# Substitutions in a nanobody against a bacterial DNA-binding protein

A binder at this site has to cover greasy side chains while accommodating the charges around them. The target, a bacterial DNA-binding protein, offers a mostly helical surface where valine, leucine and tryptophan lie among acidic and basic residues. Burying the former is favorable, but shielding a charge from water without giving it a partner is costly.

Target sequence: MANYSTKEFLRKIGVSESTLRRWLSENRIPQLNNVKRDWKGWRIWQDEHVEAVLEYKNRKWLSFKKKGEK

Starting nanobody: DVQLVESGGGLVQPGGSLRLSCAASGRTSSILLMGWFRQAPGKEREFVVAIFRSVPLTDAVSLEGRFTISRDNAKNTVYLQINSLRPEDTAVYYCASALGVKGDHPFSDKDFDYWGQGTLVTVSS

The two are predicted to dock like this:
């Protein structure tokens, strides 16, 4: 099971820290609410979180393409 | 140092089906995404579909249900099932892999790090 720091996570999902923070605050990807923290309080991201973000980005893209095709 | 090898292309009649395969070798543990692009003669290479683990990532064009991607992680192989083939599907199909997503959508060839040689699909008229 792969664990990622927030820096590694952002690099994999191709999203800025400010964008991720905004999406978290707006609860756009509820699957991220289960993220755990290590004993120092740092978030431990996993492949399931990468999967959730990529799925969300794809849904946003499909919604954008659908509007543009009208 | 990832190598991708496509297979399964060929000549088919309209309405037929093909299954393309792409086998990855080398440093495959670093691959995040695998996917397919295609390029028809005289046209730009275009995204078809990609997959992360079991989640397909698609462009709206492929939503007709004719293209299905799947992955066999044990073999580091992805498949593209193409059904109801049409003459406009004639193209060289390329397998590609990405180590990470670099933008809002992984639908540009600039987002993919490694490429296969391509396999030709010809749909007769």
């Amino acid at each position: 099971m792969a664990n990622y720091s927030t820096k590694e996570f952002l690099r994999k999902i191709g999203v800025s820290e400010s964008t991720l923070r905004r999406w978290l605050s707006e609860n756009r990807i509820p699957q991220l609410n289960n993220v755990k923290r290590d004993w120092k309080g740092w978030r431990i991201w996993q492949d399931e979180h990468v999967e959730a973000v990529l799925e969300y980005k794809n849904r946003k893209w499909l919604s954008f393409k659908k509007k543009g095709e009208k | 140092d990832v190598q991708l090898v496509e297979s399964g292309g060929g000549l088919v009649q309209p309405g037929g089906s093909l299954r393309l395969s792409c086998a990855a070798s080398g440093r495959t543990s670093s691959i995040l995404l695998m996917g397919w692009f295609r390029q028809a003669p005289g046209k730009e290479r275009e995204f078809v579909v990609a997959i992360f683990r079991s989640v397909p990532l698609t462009d709206a064009v492929s939503l007709e249900g004719r293209f299905t991607i799947s992955r066999d992680n044990a073999k580091n192989t992805v498949y593209l099932q193409i059904n109801s083939l049409r003459p406009e599907d004639t193209a060289v199909y390329y397998c590609a892999s990405a180590l990470g997503v670099k933008g809002d959508h992984p639908f540009s060839d600039k987002d993919f790090d490694y490429w296969g040689q391509g396999t030709l699909v010809t749909v007769s008229s």

Residues are numbered sequentially along each chain, not by an antibody scheme, and every substitution is in the nanobody. All structures and binding effects here are computed, not measured.

## Leu33Phe

Leu33, in CDR1, only grazes the target's Leu54. Is Leu33Phe harmful or helpful to the complex?

Harmful, by prediction, and the variant has no reliable docked position. So faint a contact explains little, though the larger ring may crowd the neighboring loops.

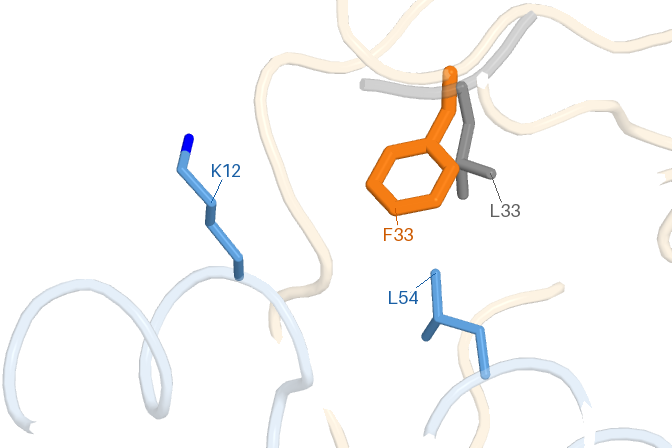
Leu33Phe near the target's Lys12 and Leu54, with the old side chain gray, the new one orange and target residues blue. The close-ups each come from a single predicted structure, whose polar contacts are dashed; some don't hold up in repeat predictions, and the text doesn't count them.

## Asp59His

Asp59, in CDR2, forms a salt bridge with the target's Lys65. How does Asp59His stack up against the best design so far?

It falls behind in predicted binding, with its placement uncertain. Histidine has no negative charge to offer the lysine, which probably accounts for the loss.

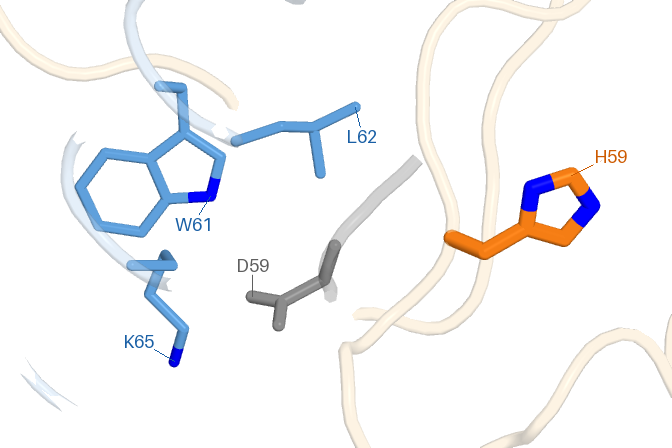
Asp59His, laid onto the earlier pose, near the target's Trp61, Leu62 and Lys65.

## Leu32Pro

Leu32, in CDR1, rests against the target's Lys12. Which binds more strongly, Leu32Pro or the best design so far?

The existing design is predicted to, and no dependable complex emerges for the variant. Proline reaches less far and restricts the backbone, either of which could spoil the fit.

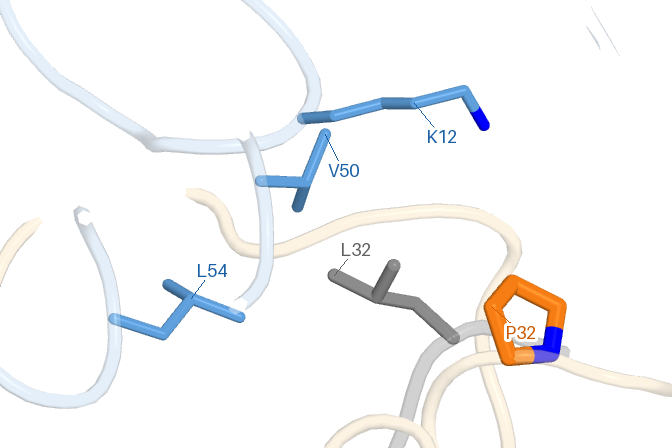
Leu32Pro near the target's Lys12, Val50 and Leu54.

## Asp59Ile

Does Asp59Ile, which replaces the CDR2 partner of the target's Lys65, impair binding?

Yes, predicted binding suffers, and the docking is unresolved. Like histidine, isoleucine cannot keep the salt bridge, suggesting that the carboxylate matters in this pose.

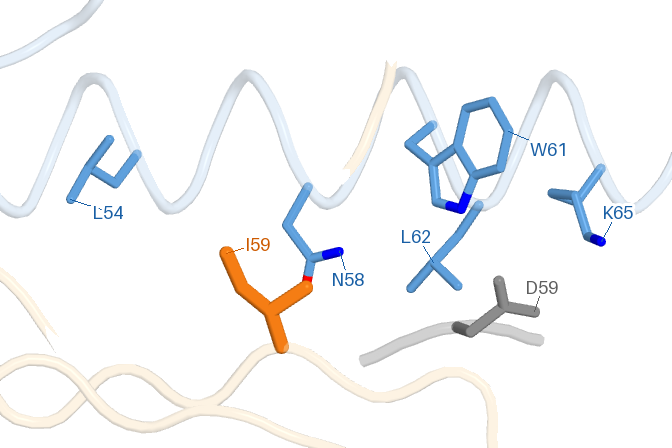
Asp59Ile, laid onto the earlier pose, near the target's Leu54, Asn58, Trp61, Leu62 and Lys65.

## His105Leu

His105, in CDR3, lies against the target's Trp61. What does His105Leu do to affinity?

It lowers the expected affinity and leaves the binding geometry in doubt. A flat ring may suit the tryptophan better than a branched aliphatic group does.

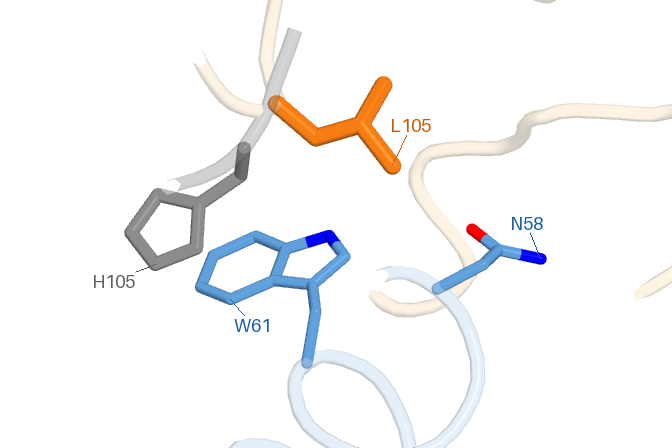
His105Leu near the target's Asn58 and Trp61.

## Val101Phe

Val101, in CDR3, touches the target's Leu54, and its backbone hydrogen-bonds to that of the target's Lys12 and Gly14. Is binding impaired by Val101Phe?

Yes, according to the prediction, which finds no convincing arrangement. Backbone pairing needs a close approach, and a bulky ring probably obstructs it.

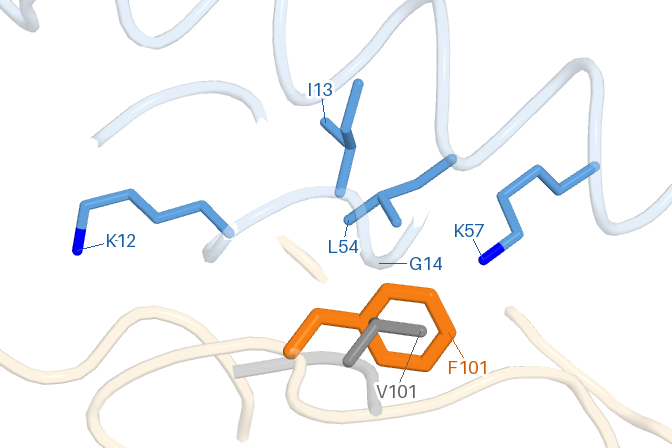
Val101Phe near the target's Lys12, Ile13, Gly14, Leu54 and Lys57.

## Leu32Phe and Gly103Ala

Leu32 contacts the target's Lys12, while Gly103, in CDR3, makes a backbone hydrogen bond to the target's Lys57. Are Leu32Phe and Gly103Ala together harmful or helpful?

Neither; the prediction is roughly neutral, and the starting design is kept. Phe32 extends across the target's Lys12, Val50 and Leu54, but Ala103 only brushes Lys57. The nanobody's Val101 also loses its hold on Gly14 and Leu54. Gains and losses may cancel, though the separate effects are unknown.

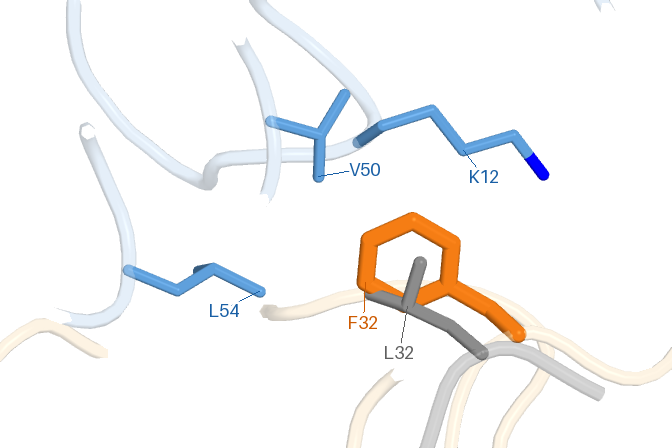
Leu32Phe near the target's Lys12, Val50 and Leu54.

## Leu32Lys

How does Leu32Lys, a change to the CDR1 residue lying against the target's Lys12, compare with the best design so far?

It trails in computed binding and cannot be placed with confidence. A positive charge beside Lys12 is probably unwelcome. Taken with the proline and phenylalanine variants, this suggests a preference for a sizable nonpolar side chain.

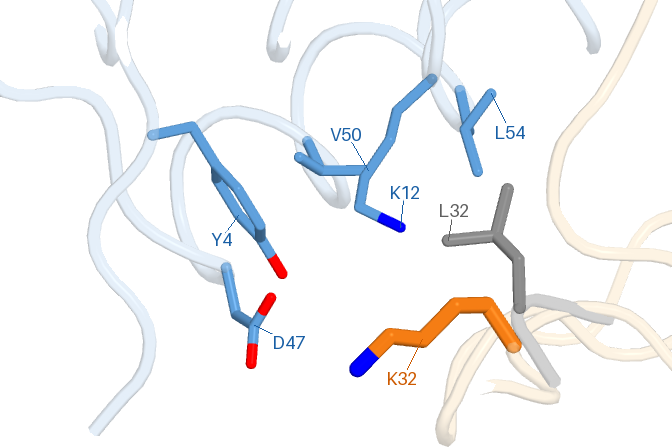
Leu32Lys, laid onto the earlier pose, near the target's Tyr4, Lys12, Asp47, Val50 and Leu54.

## Val55Tyr

Val55, in CDR2, sits against the target's Glu51 and Glu55. Which is the stronger binder, Val55Tyr or the best design so far?

The existing design appears stronger in the model, and the variant's position is unclear. Valine can nestle against the glutamates' carbon stems, where tyrosine may be too large.

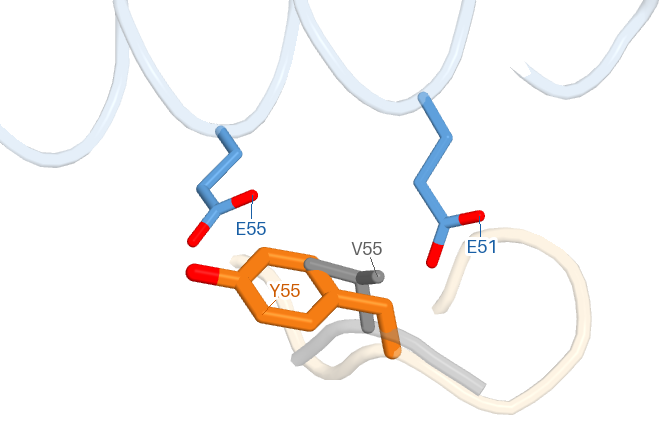
Val55Tyr near the target's Glu51 and Glu55.

## His105Phe

Does His105Phe, at the CDR3 contact with the target's Trp61, impair binding?

No, it improves predicted binding and is carried forward. Phe105 lies against the target's Lys57 and Asn58 as well as Trp61. The nanobody's Ser54 and Val55 gain hydrogen bonds to Glu51, while its Arg53 loses the salt bridge to Asp47 and Val101 the bond to Gly14. Since leucine fared worse, aromatic shape probably matters beyond simple greasiness.

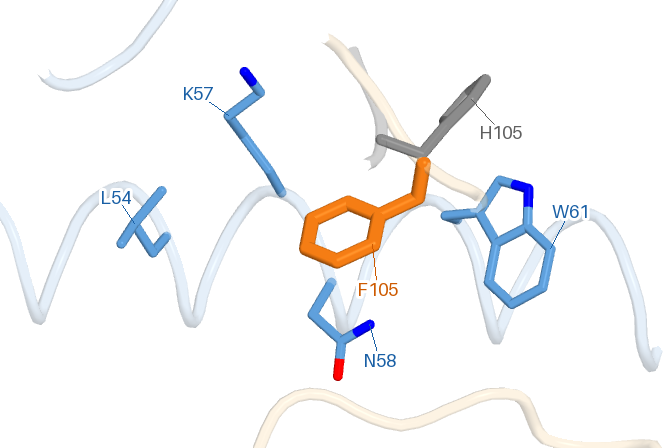
His105Phe near the target's Leu54, Lys57, Asn58 and Trp61.

## Leu57Ile

The nanobody's Leu57, in CDR2, presses on the target's Leu54 and Asn58. What happens to affinity with Leu57Ile?

Predicted affinity drops. Ile57 touches the same residues and Arg53 regains its salt bridge to the target's Asp47, but the backbones of Ser54 and Val55 lose their hydrogen bonds to Glu51. Branching closer to the main chain may nudge CDR2 out of alignment.

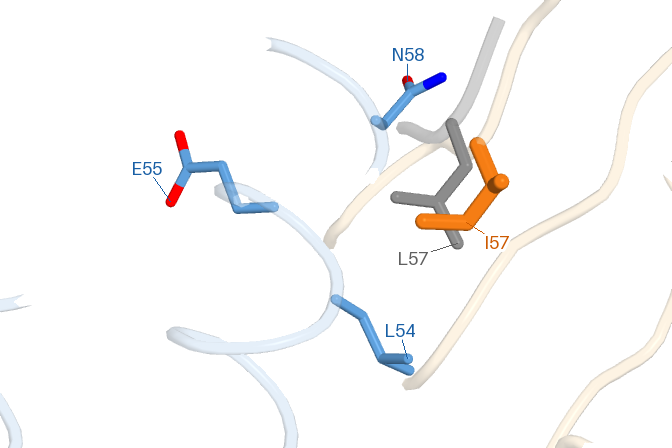
Leu57Ile near the target's Leu54, Glu55 and Asn58.

## Arg53Tyr

Arg53, in CDR2, lies along the target's Asp47 and Glu51, forming a salt bridge with the latter. Is binding impaired by Arg53Tyr?

Yes, severely in the prediction, and no trustworthy complex is found. Tyrosine offers bulk but no positive charge, which this acidic patch likely needs.

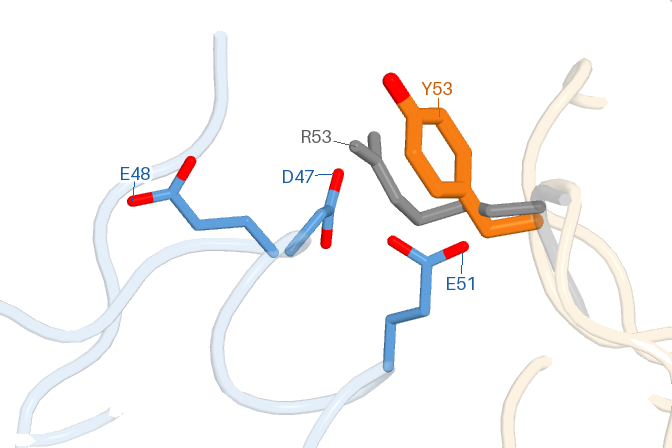
Arg53Tyr, laid onto the earlier pose, near the target's Asp47, Glu48 and Glu51.

## Ser54Asp and Gly100Leu

Ser54, in CDR2, hydrogen-bonds to the target's Glu51 through both backbone and side chain. Gly100, in CDR3, has no lasting target contact. Do Ser54Asp and Gly100Leu together harm or help?

They are predicted to do great harm, leaving the docking undetermined. Aspartate could repel Glu51, and leucine could distort CDR3, but the pair cannot show which matters.

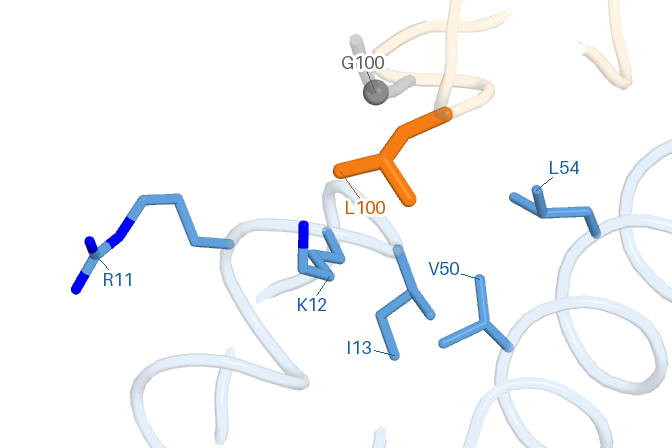
Gly100Leu near the target's Arg11, Lys12, Ile13, Val50 and Leu54.

## Val101Leu

Val101 now contacts the target's Leu54. How does Val101Leu measure up to the best design so far?

It lands far behind in predicted binding, without a credible placement. Both leucine and phenylalanine are longer than valine, so the space probably favors a compact side chain.

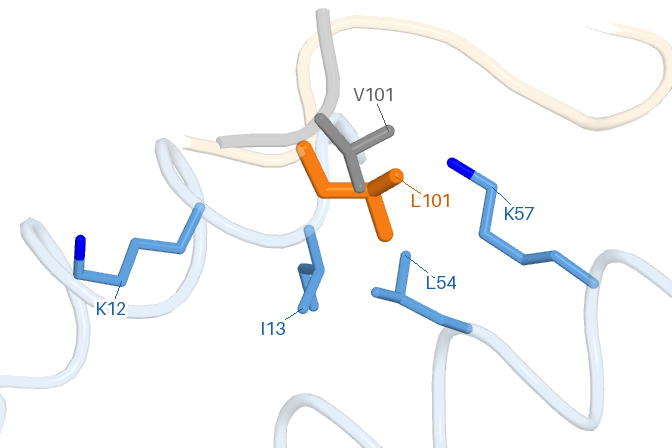
Val101Leu, laid onto the earlier pose, near the target's Lys12, Ile13, Leu54 and Lys57.

## Asp104Pro

Asp104, in CDR3, forms a salt bridge with the target's Lys57. Which binds more strongly, Asp104Pro or the best design so far?

The variant is predicted to be stronger, so Pro104 joins Phe105. The nanobody shifts, bringing the proline against the target's Arg11. Val101 gains packing and a backbone hydrogen bond with Lys12, while Phe52 trades the target's Leu54 for Asp47. Phe105 leaves Lys57, and Val55 loses its bond to Glu51. Proline may stiffen CDR3 in a shape worth more than the salt bridge.

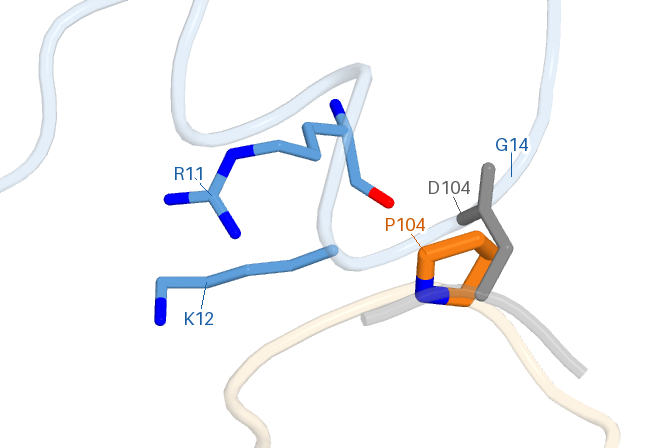
Asp104Pro near the target's Arg11, Lys12 and Gly14, with the old binder laid onto the new pose.

## Pro56Arg and Lys102Phe

Pro56, in CDR2, just skims the target's Asn58, and Lys102, in CDR3, makes a backbone hydrogen bond to the target's Arg11. Do Pro56Arg and Lys102Phe impair binding?

Yes, modelled binding is weaker. The nanobody moves again, and Arg56 still scarcely reaches Asn58. Phe102 pairs with the target's Lys12 backbone and covers Lys12, Val50 and Leu54, while Val101 loses its grip on Lys12. The ring may displace an existing anchor, although neither substitution is tested alone.

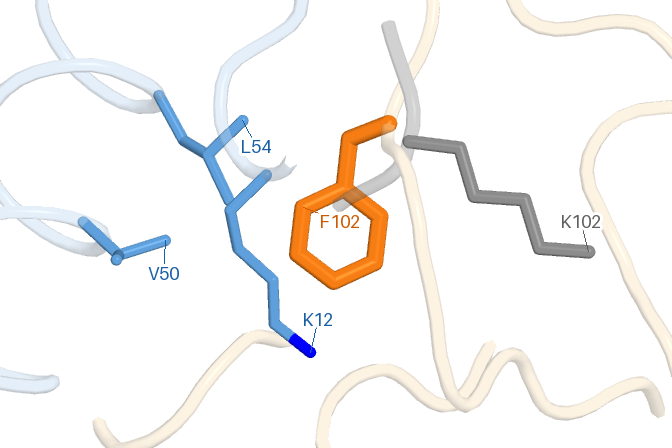
Lys102Phe near the target's Lys12, Val50 and Leu54, with the old binder laid onto the new pose.

## Gly100Val

Gly100 makes no consistent contact with the target. What does Gly100Val do to affinity?

It sharply lowers the computed affinity. The pose changes, with Val100 hardly meeting the target's Lys12. Phe105 and Pro106 gain contact with the target's Trp61, but Val101 loses its bond to Lys12 and its packing on Val50. Glycine probably permits a loop shape that larger residues cannot, which also fits the variant containing Leu100.

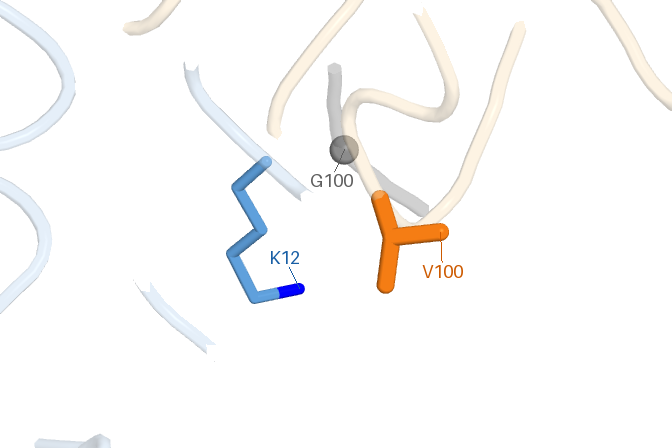
Gly100Val near the target's Lys12, with the old binder laid onto the new pose.

## Ser54Lys and Thr58Ile

In CDR2, Ser54 hydrogen-bonds to the target's Glu51, and Thr58 lightly touches the target's Trp61. Is binding impaired by Ser54Lys with Thr58Ile?

Not at all; predicted binding is enhanced, and both are kept. Lys54 retains the backbone bond to Glu51 but not the side-chain one, and Ile58 makes a backbone hydrogen bond to the target's Asn58. Lysine may suit the acidic surroundings better than the earlier aspartate, though it forms no salt bridge and neither substitution can be credited alone.

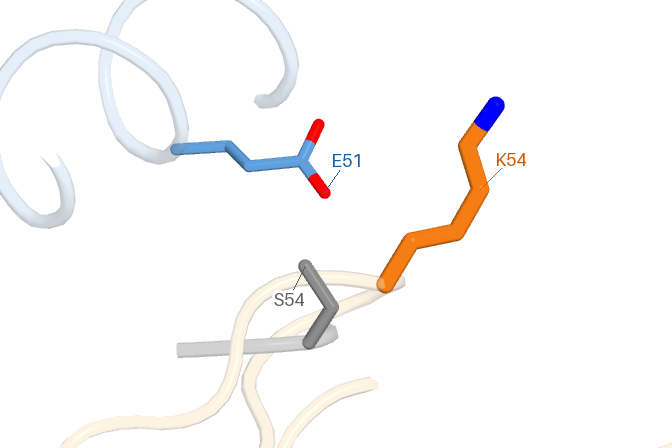
Ser54Lys near the target's Glu51.

## The design with Ser54Lys, Thr58Ile, Asp104Pro and His105Phe

This combination is the best overall. Its predicted binding is far better than that of the starting nanobody, with moderate confidence in the modelled interface.

Final nanobody: DVQLVESGGGLVQPGGSLRLSCAASGRTSSILLMGWFRQAPGKEREFVVAIFRKVPLIDAVSLEGRFTISRDNAKNTVYLQINSLRPEDTAVYYCASALGVKGPFPFSDKDFDYWGQGTLVTVSS

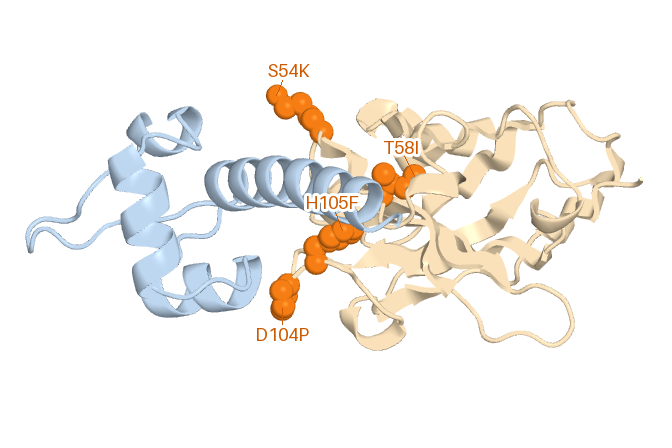
The final complex, with the target pale blue, the nanobody pale orange and side chains that differ from the start as orange spheres.

## What does this target want from a binder?

The predictions favor a CDR2 that follows the target's helical surface. The nanobody's Arg53 supplies positive charge to the patch of Asp47, Glu48 and Glu51, with Phe52 packed alongside and Lys54 bonded through its backbone. Compact Val55 fits against the target's Glu51 and Glu55, and Leu57 covers its Leu54 and Asn58.

Further along, the nanobody's Ile58 bonds to Asn58 through its backbone. Asp59, preferred over histidine or isoleucine when it paired with the target's Lys65, ends up hydrogen-bonded to Trp61. The framework contributes too, with Val61 against the target's Lys65 and Lys66, and Glu64 in a salt bridge with Lys66.

In CDR3, the predictions favor glycine at 100, a small nonpolar Val101 against the target's Lys12, Val50 and Leu54, and proline at 104, finally beside Gly14. Phenylalanine is preferred at 105, although it keeps no clear contact in the final pose. CDR1 seems best served by leucine at 33 and a sizable nonpolar residue at 32, which ends up against the target's Asp47.

The predictions argue against removing the charge at nanobody positions 53 or 59, adding bulk at 33, 55, 100 or 101, placing proline or lysine at 32, and using isoleucine at 57. Extra hydrophobic contact appears to be of little use when it costs the loops their backbone hydrogen bonds to the target.